# Nanobody edits against a bacterial acyl carrier protein

Target, acyl carrier protein: MSAVDAPASRLTPPVSERVRKIIASVIEVEIERVTDDAYLGVDLGADVLDQVELEVEIEDEFDVRFADDEFEIKRQTRVCDVIAQVQRKLAEGR

Starting nanobody, numbered sequentially: DVQLVESGGGLVQPGGSLRLSCAASESIAGIYKLAWYRQGPGEQRELVAVILNDYTKGYADSVKGRFTISRDNAKNMVYLLMSNLRPEDTAVYYCNRPHYGPWGQGTQVTVSS

Here is the predicted structure of the unmutated complex.
């Protein structure tokens, strides 16, 4: 029995980090700009197409499926709001 | 399941225009996101345009100002109006819901110079 719990946690980045990387990649901004309080639209420059791609990439990364109107990305959506939606979905047992 | 069937492709000269159509087998009024994708020779399929149920639209940078997506919920149709076409727009175009399969056969657009 290896120390799977601890090493697996260290080898698998936290949900928040994985979401931030996806946001940075989809919107094409430096990861350092993807702070918890940053707005996807006005701060990071995400447009509607980015928002759709973000949902798809998150679904692929976490092997989850949001209902059509379940994943909310609006003018005032922050990075922390996206992270919270993903965490909530994972807590539901997917 | 909603089936989406693409049509309206063809051969067009650079600078020309085409209107692609996407016919749905069932009502699209309840479908929140509808999109056009394209796949050029030897390329991966890419998202070109999206339209939401509130008619908000999004476009890839490569087609902004030249392409217009629209939806007619009463007719169960999605459209892509393509203007000022370029050789690099040559591709098979697909209409689908983001992150859903299966894909239709698509409609070929060829912009020949």

Nothing here is measured: every structure and outcome is a computer prediction.

## Binder positions 100 and 50

What is the net effect on binding when the starting design, our first template, takes the edit Y100W?

Result: No net effect is predicted. This CDR3 tyrosine only grazes target D68, and the larger tryptophan finds no lasting partner.

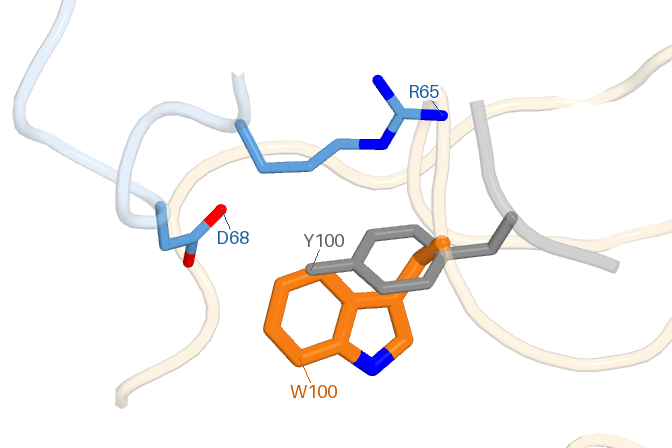
Y100W near target R65 and D68, with the old side chain gray, the new one orange and target residues blue. Each close-up shows one of several predicted models, with close polar atoms joined by dashes; the discussion ignores those that don't recur across predictions.

Suppose someone swaps in V50I. Is that an upgrade for binding?

Result: No, a predicted downgrade. In CDR2, valine rests against V48 and V52 on a target helix. Isoleucine also reaches target L49, but binder T56 leaves target V48 and binder H99 loses its hydrogen bond to target D60. The extra bulk may disturb the fit.

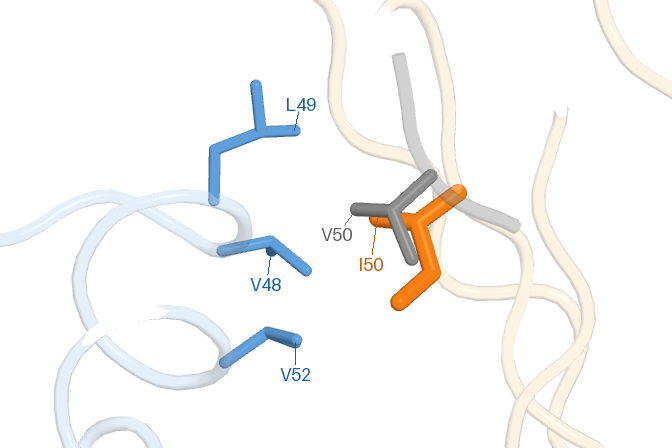
V50I beside target V48, L49 and V52.

Is Y100E likely to hurt the interaction?

Result: No, it probably stays the same. Glutamate gives up the faint touch on target D68, and binder K33 slips off target V52 without evident cost.

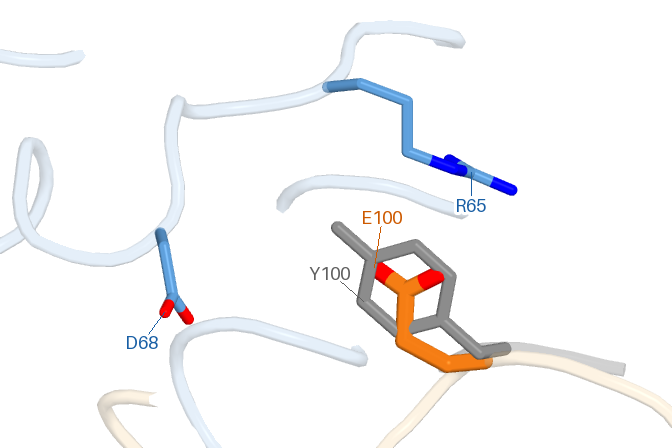
Y100E near target R65 and D68.

## Around the target's helices and D68 loop

What does Y32H do to binding overall?

Result: A net gain is predicted, and this variant becomes the template. Both CDR1 residues lie against target D68 and hydrogen-bond to it through their backbone. The contacts don't explain the gain, though a smaller polar ring may suit this acidic loop.

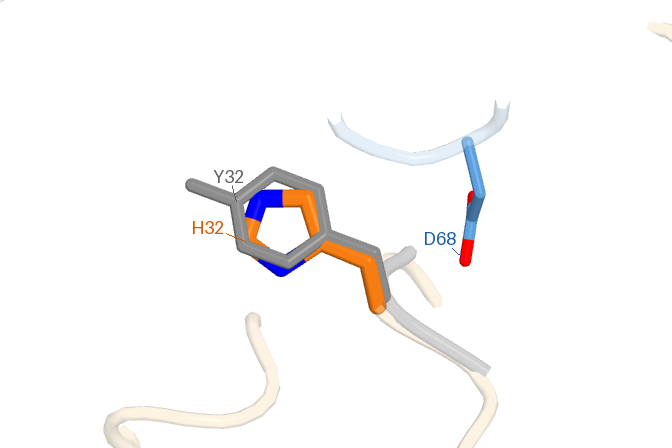
Y32H beside target D68.

Would G30P, K33E, L52F and T56N together be an upgrade?

Result: No, a predicted downgrade. Binder K33 forms a salt bridge with target E55, whereas glutamate puts like charges together. Binder F52 adds target V52 to its contacts, but N56 lets go of target V48, and the binder's H32 hydrogen bond and K64 salt bridge disappear. Charge reversal is a plausible cause, though not isolated.

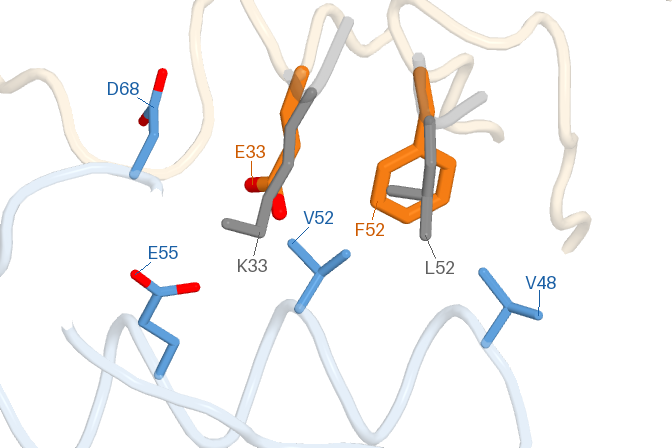
K33E and L52F among target V48, V52, E55 and D68.

Are V50T, G58N, P98L and Y100S likely to hurt the interaction?

Result: Yes, they likely hurt it badly, and no reliable pose emerges. Binder V50 and CDR3's P98 both cover target V52 in the template, so changing their polarity and shape may spoil that hydrophobic fit. No single edit can be blamed.

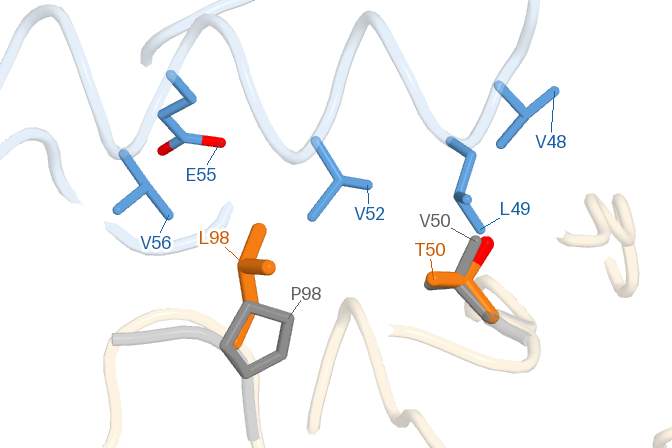
P98L and V50T laid onto the template's pose, near target V48, L49, V52, E55 and V56.

What is the net effect of Y59I?

Result: A predicted loss in binding. Either CDR2 side chain merely brushes target D47 and L49, so the effect seems indirect. Binder K33 gains a salt bridge to target D68, but H32 loses its hydrogen bond there, and binder L52 leaves target V48.

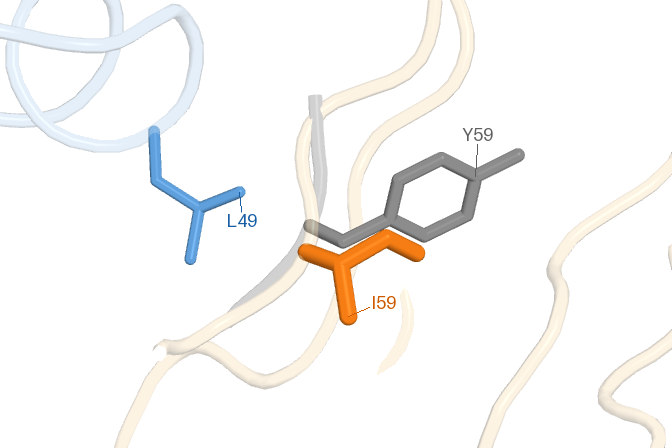
Y59I near target L49.

Suppose someone swaps in Y100V. Is that an upgrade?

Result: No, a predicted downgrade. Tyrosine now skims target F66, and valine has no steady partner. Tryptophan and glutamate also lack partners yet are tolerated, so contacts don't explain this loss.

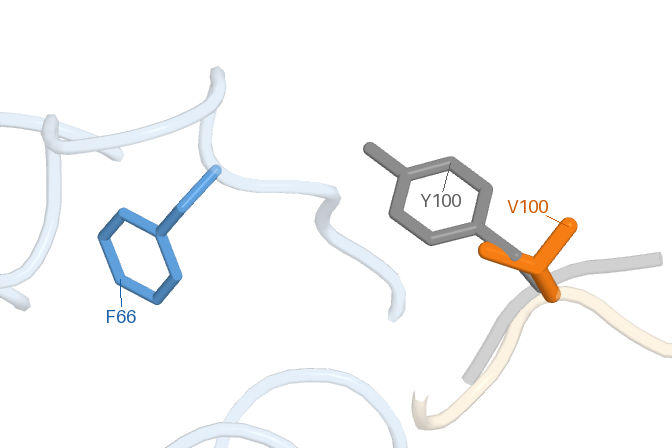
Y100V near target F66.

Are V50D and Y59L likely to harm binding?

Result: Yes, the predicted harm is severe, with no dependable pose. Aspartate puts a charge where valine meets the target's hydrophobic V48 and V52, which is probably costly. Losing the peripheral tyrosine may contribute too.

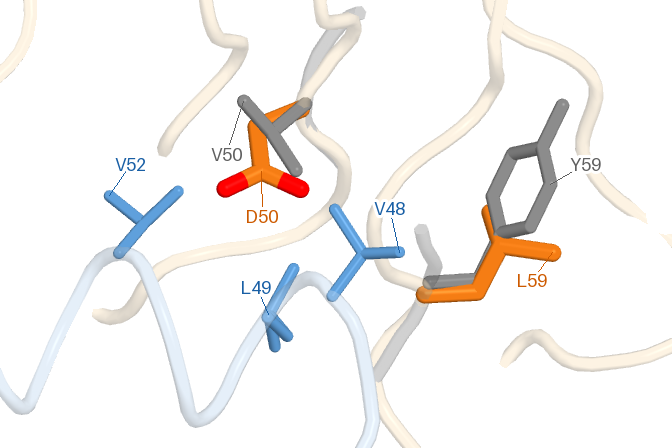
V50D and Y59L laid onto the template's pose, near target V48, L49 and V52.

What is the net effect of G30K with G58W?

Result: A large predicted loss, leaving the placement uncertain. Binder G30 grazes target D68, while G58 in CDR2 sits just off target V48 and L49. Tryptophan may not fit that gap, but the edits are not separated.

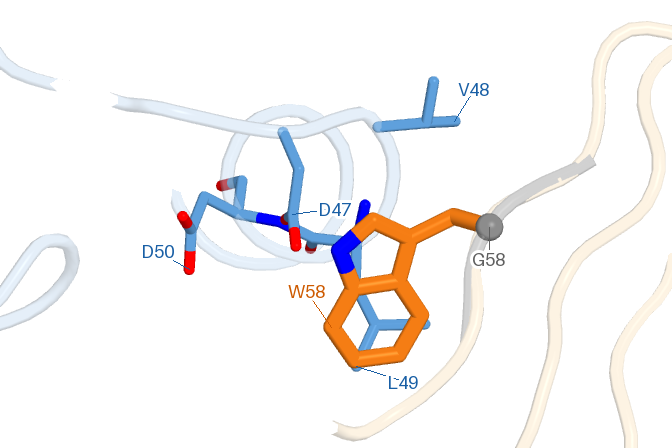
G58W laid onto the template's pose, near target D47, V48, L49 and D50.

## CDR1 position 32 and the CDR3 loop

Would H32N be an upgrade?

Result: No, more of a wash in the prediction, so histidine stays. Asparagine keeps the backbone hydrogen bond to target D68 without lying against it, suggesting that this packing is dispensable.

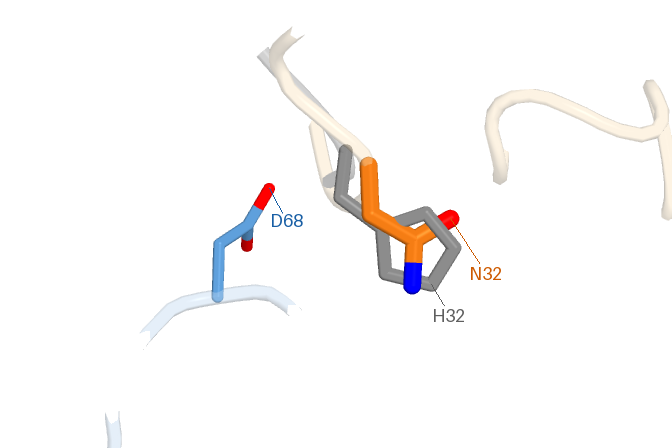
H32N beside target D68.

Are H32L, K57T, P98V and H99N likely to hurt the interaction?

Result: Yes, they likely do. Leucine loses the backbone hydrogen bond to target D68. Binder H99 spans target V56, E59 and R65, hydrogen-bonding to E59, D60 and R65; the shorter asparagine keeps only V56 and the E59 bond. Binder V98 still covers target V52. The missing hydrogen bonds may explain the loss.

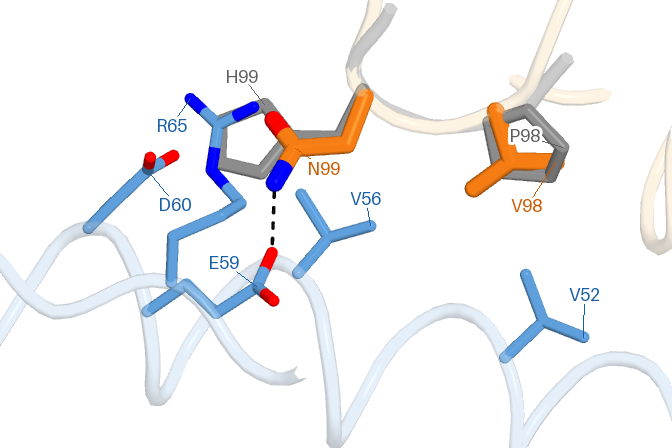
H99N and P98V among target V52, V56, E59, D60 and R65.

What is the net effect of Y100E on the template carrying H32?

Result: No net effect is predicted. Glutamate drops tyrosine's glancing contact with target F66 and makes none of its own.

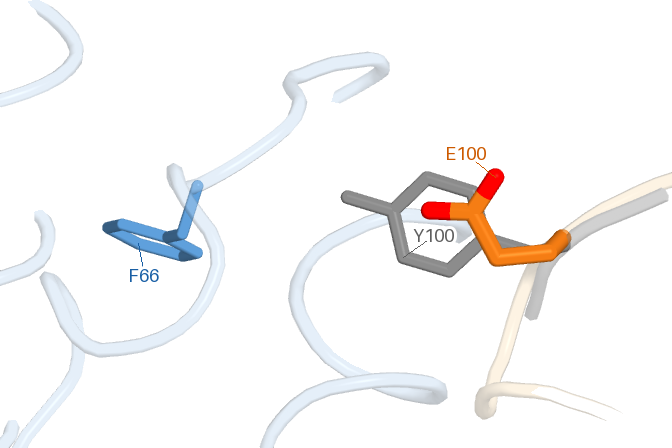
Y100E near target F66.

## The interface's rim and hydrophobic patch

Suppose someone swaps in T56S and G101D. Is that an upgrade?

Result: Yes, a predicted upgrade, and both edits enter the template. Serine in CDR2 touches target V48 less than threonine does, and CDR3 position 101 stays clear of the target. Binder D61 no longer sits near the like-charged target D47, which may ease repulsion, but neither edit can take the credit alone.

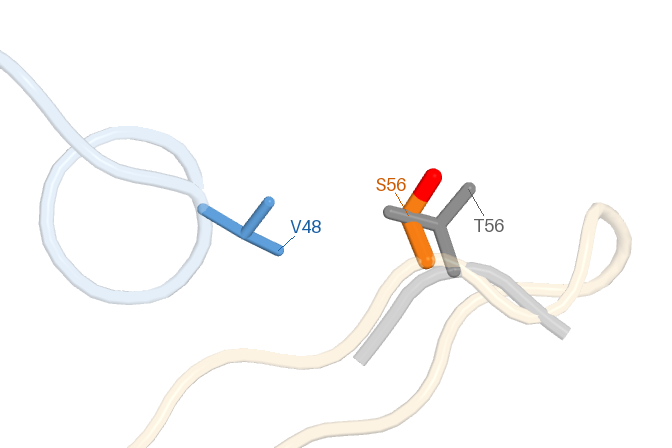
T56S near target V48.

Are G30D, N53S, K57A and P98V likely to hurt the interaction?

Result: No, they should actually help, and all four join the template. Valine, like proline, offers target V52 a hydrophobic surface; the other three positions make little or no contact. The salt bridge to target D68 passes from binder R97 to K33, and binder V50 leaves target V48. Which edit helps is unresolved.

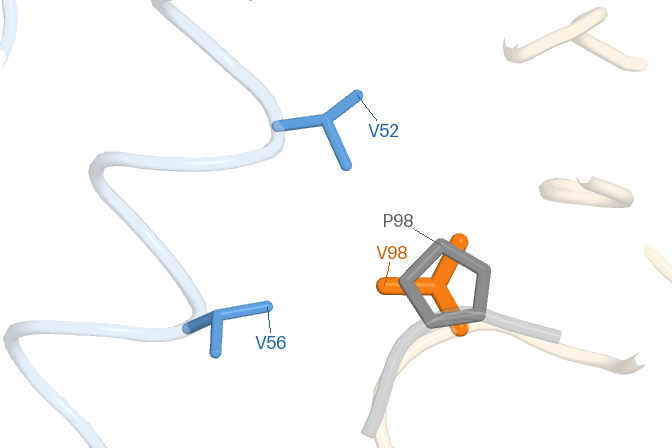
P98V beside target V52 and V56.

What is the net effect of H32I?

Result: A predicted loss. Isoleucine keeps histidine's backbone hydrogen bond to target D68 and its packing against D68 and D69. Contacts offer no explanation, though a purely hydrophobic side chain may sit poorly beside two aspartates.

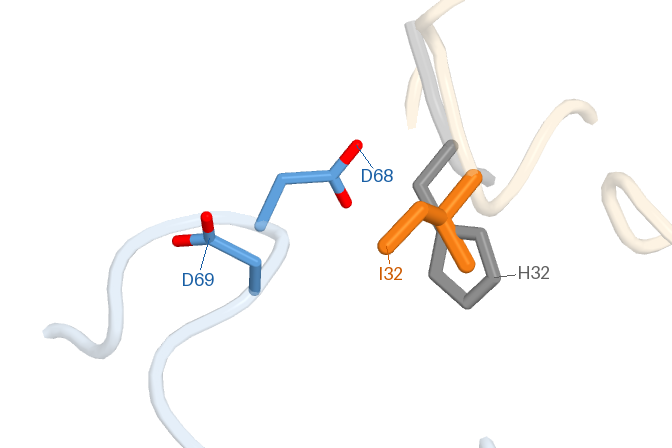
H32I beside target D68 and D69.

Would V50N with V98T be an upgrade?

Result: No, a steep predicted downgrade, without a trustworthy pose. Both valines press on target V52, and binder V50 also meets target L49. Polar replacements probably suit these hydrophobic partners poorly.

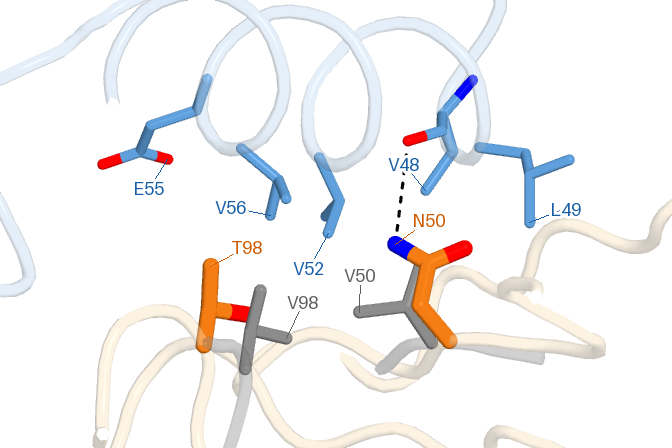
V50N and V98T laid onto the template's pose, near target V48, L49, V52, E55 and V56.

Are I31E and L52S likely to harm binding?

Result: Yes, the predicted harm is large. Serine loses leucine's hold on target V48, while glutamate in CDR1 loses a slight contact with target D68. The binder shifts: its K33 reaches target Q51 and I73, and its H32 leaves target D68 and D69. Lost hydrophobic cover and charge repulsion could both contribute.

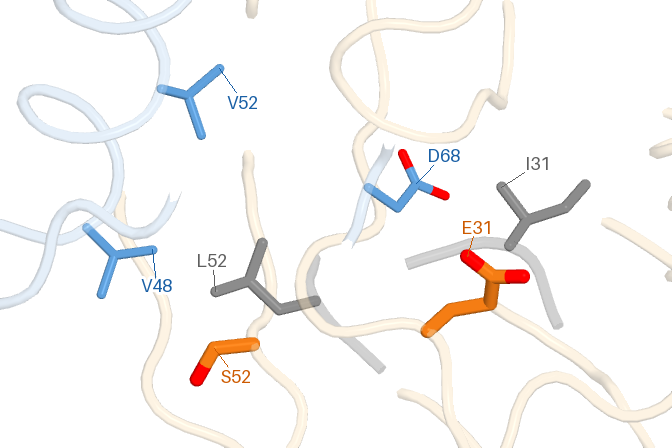
L52S and I31E near target V48, V52 and D68.

What is the net effect of D30Y, L52Y, Y59R and R97K?

Result: A large predicted loss. Binder Y52 still meets target V48, and the other edited sites hardly engage the target. However, binder K33 loses both its salt bridge and its hydrogen bond to target D68, and binder H32 leaves target D69. Weaker anchoring on that loop may outweigh a new hydrogen bond from binder H99 to target R65.

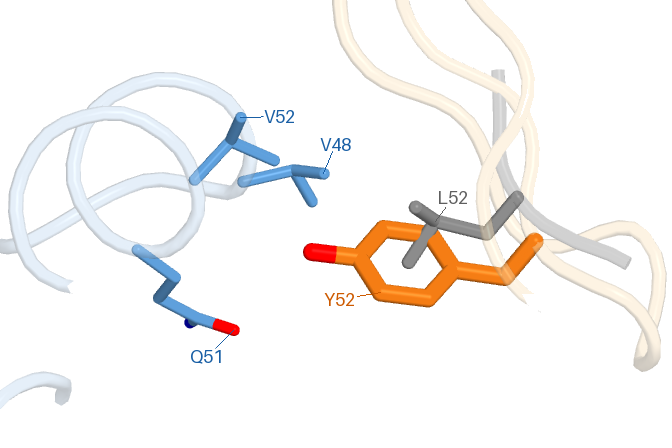
L52Y near target V48, Q51 and V52.

## The whole interface

The best design carries G30D, Y32H, N53S, T56S, K57A, P98V and G101D. It is predicted to bind far better than the start, with moderate confidence in its interface.

Final nanobody: DVQLVESGGGLVQPGGSLRLSCAASESIADIHKLAWYRQGPGEQRELVAVILSDYSAGYADSVKGRFTISRDNAKNMVYLLMSNLRPEDTAVYYCNRVHYDPWGQGTQVTVSS

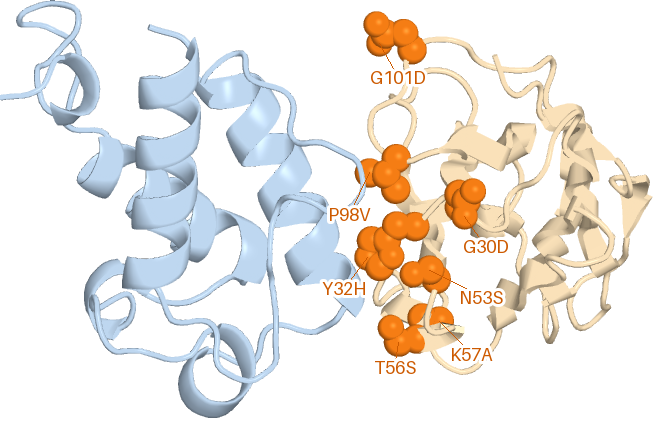
The final complex, with the target pale blue, the binder pale orange and side chains differing from the start as orange spheres.

The predictions favor a snug hydrophobic cover for target V48, L49 and V52, supplied by binder L47, V50, L52 and V98. Valine suits position 50: even isoleucine does worse, and every variant with a polar residue there fares very poorly, though always alongside other edits.

Around that patch, they favor partners for the target's acids. Binder K33 pairs with target E55 and D68, framework K64 with target D47, and binder H99 hydrogen-bonds to target E59 and D60. Binder position 32 does best with a compact polar side chain, histidine or asparagine, its backbone bonded to target D68.

The predictions argue against isoleucine at binder positions 32 and 59, and valine at 100. From combined edits, they more tentatively discourage an acid at 33, bulk at 58, a shorter side chain at 99, and replacing leucine at 52.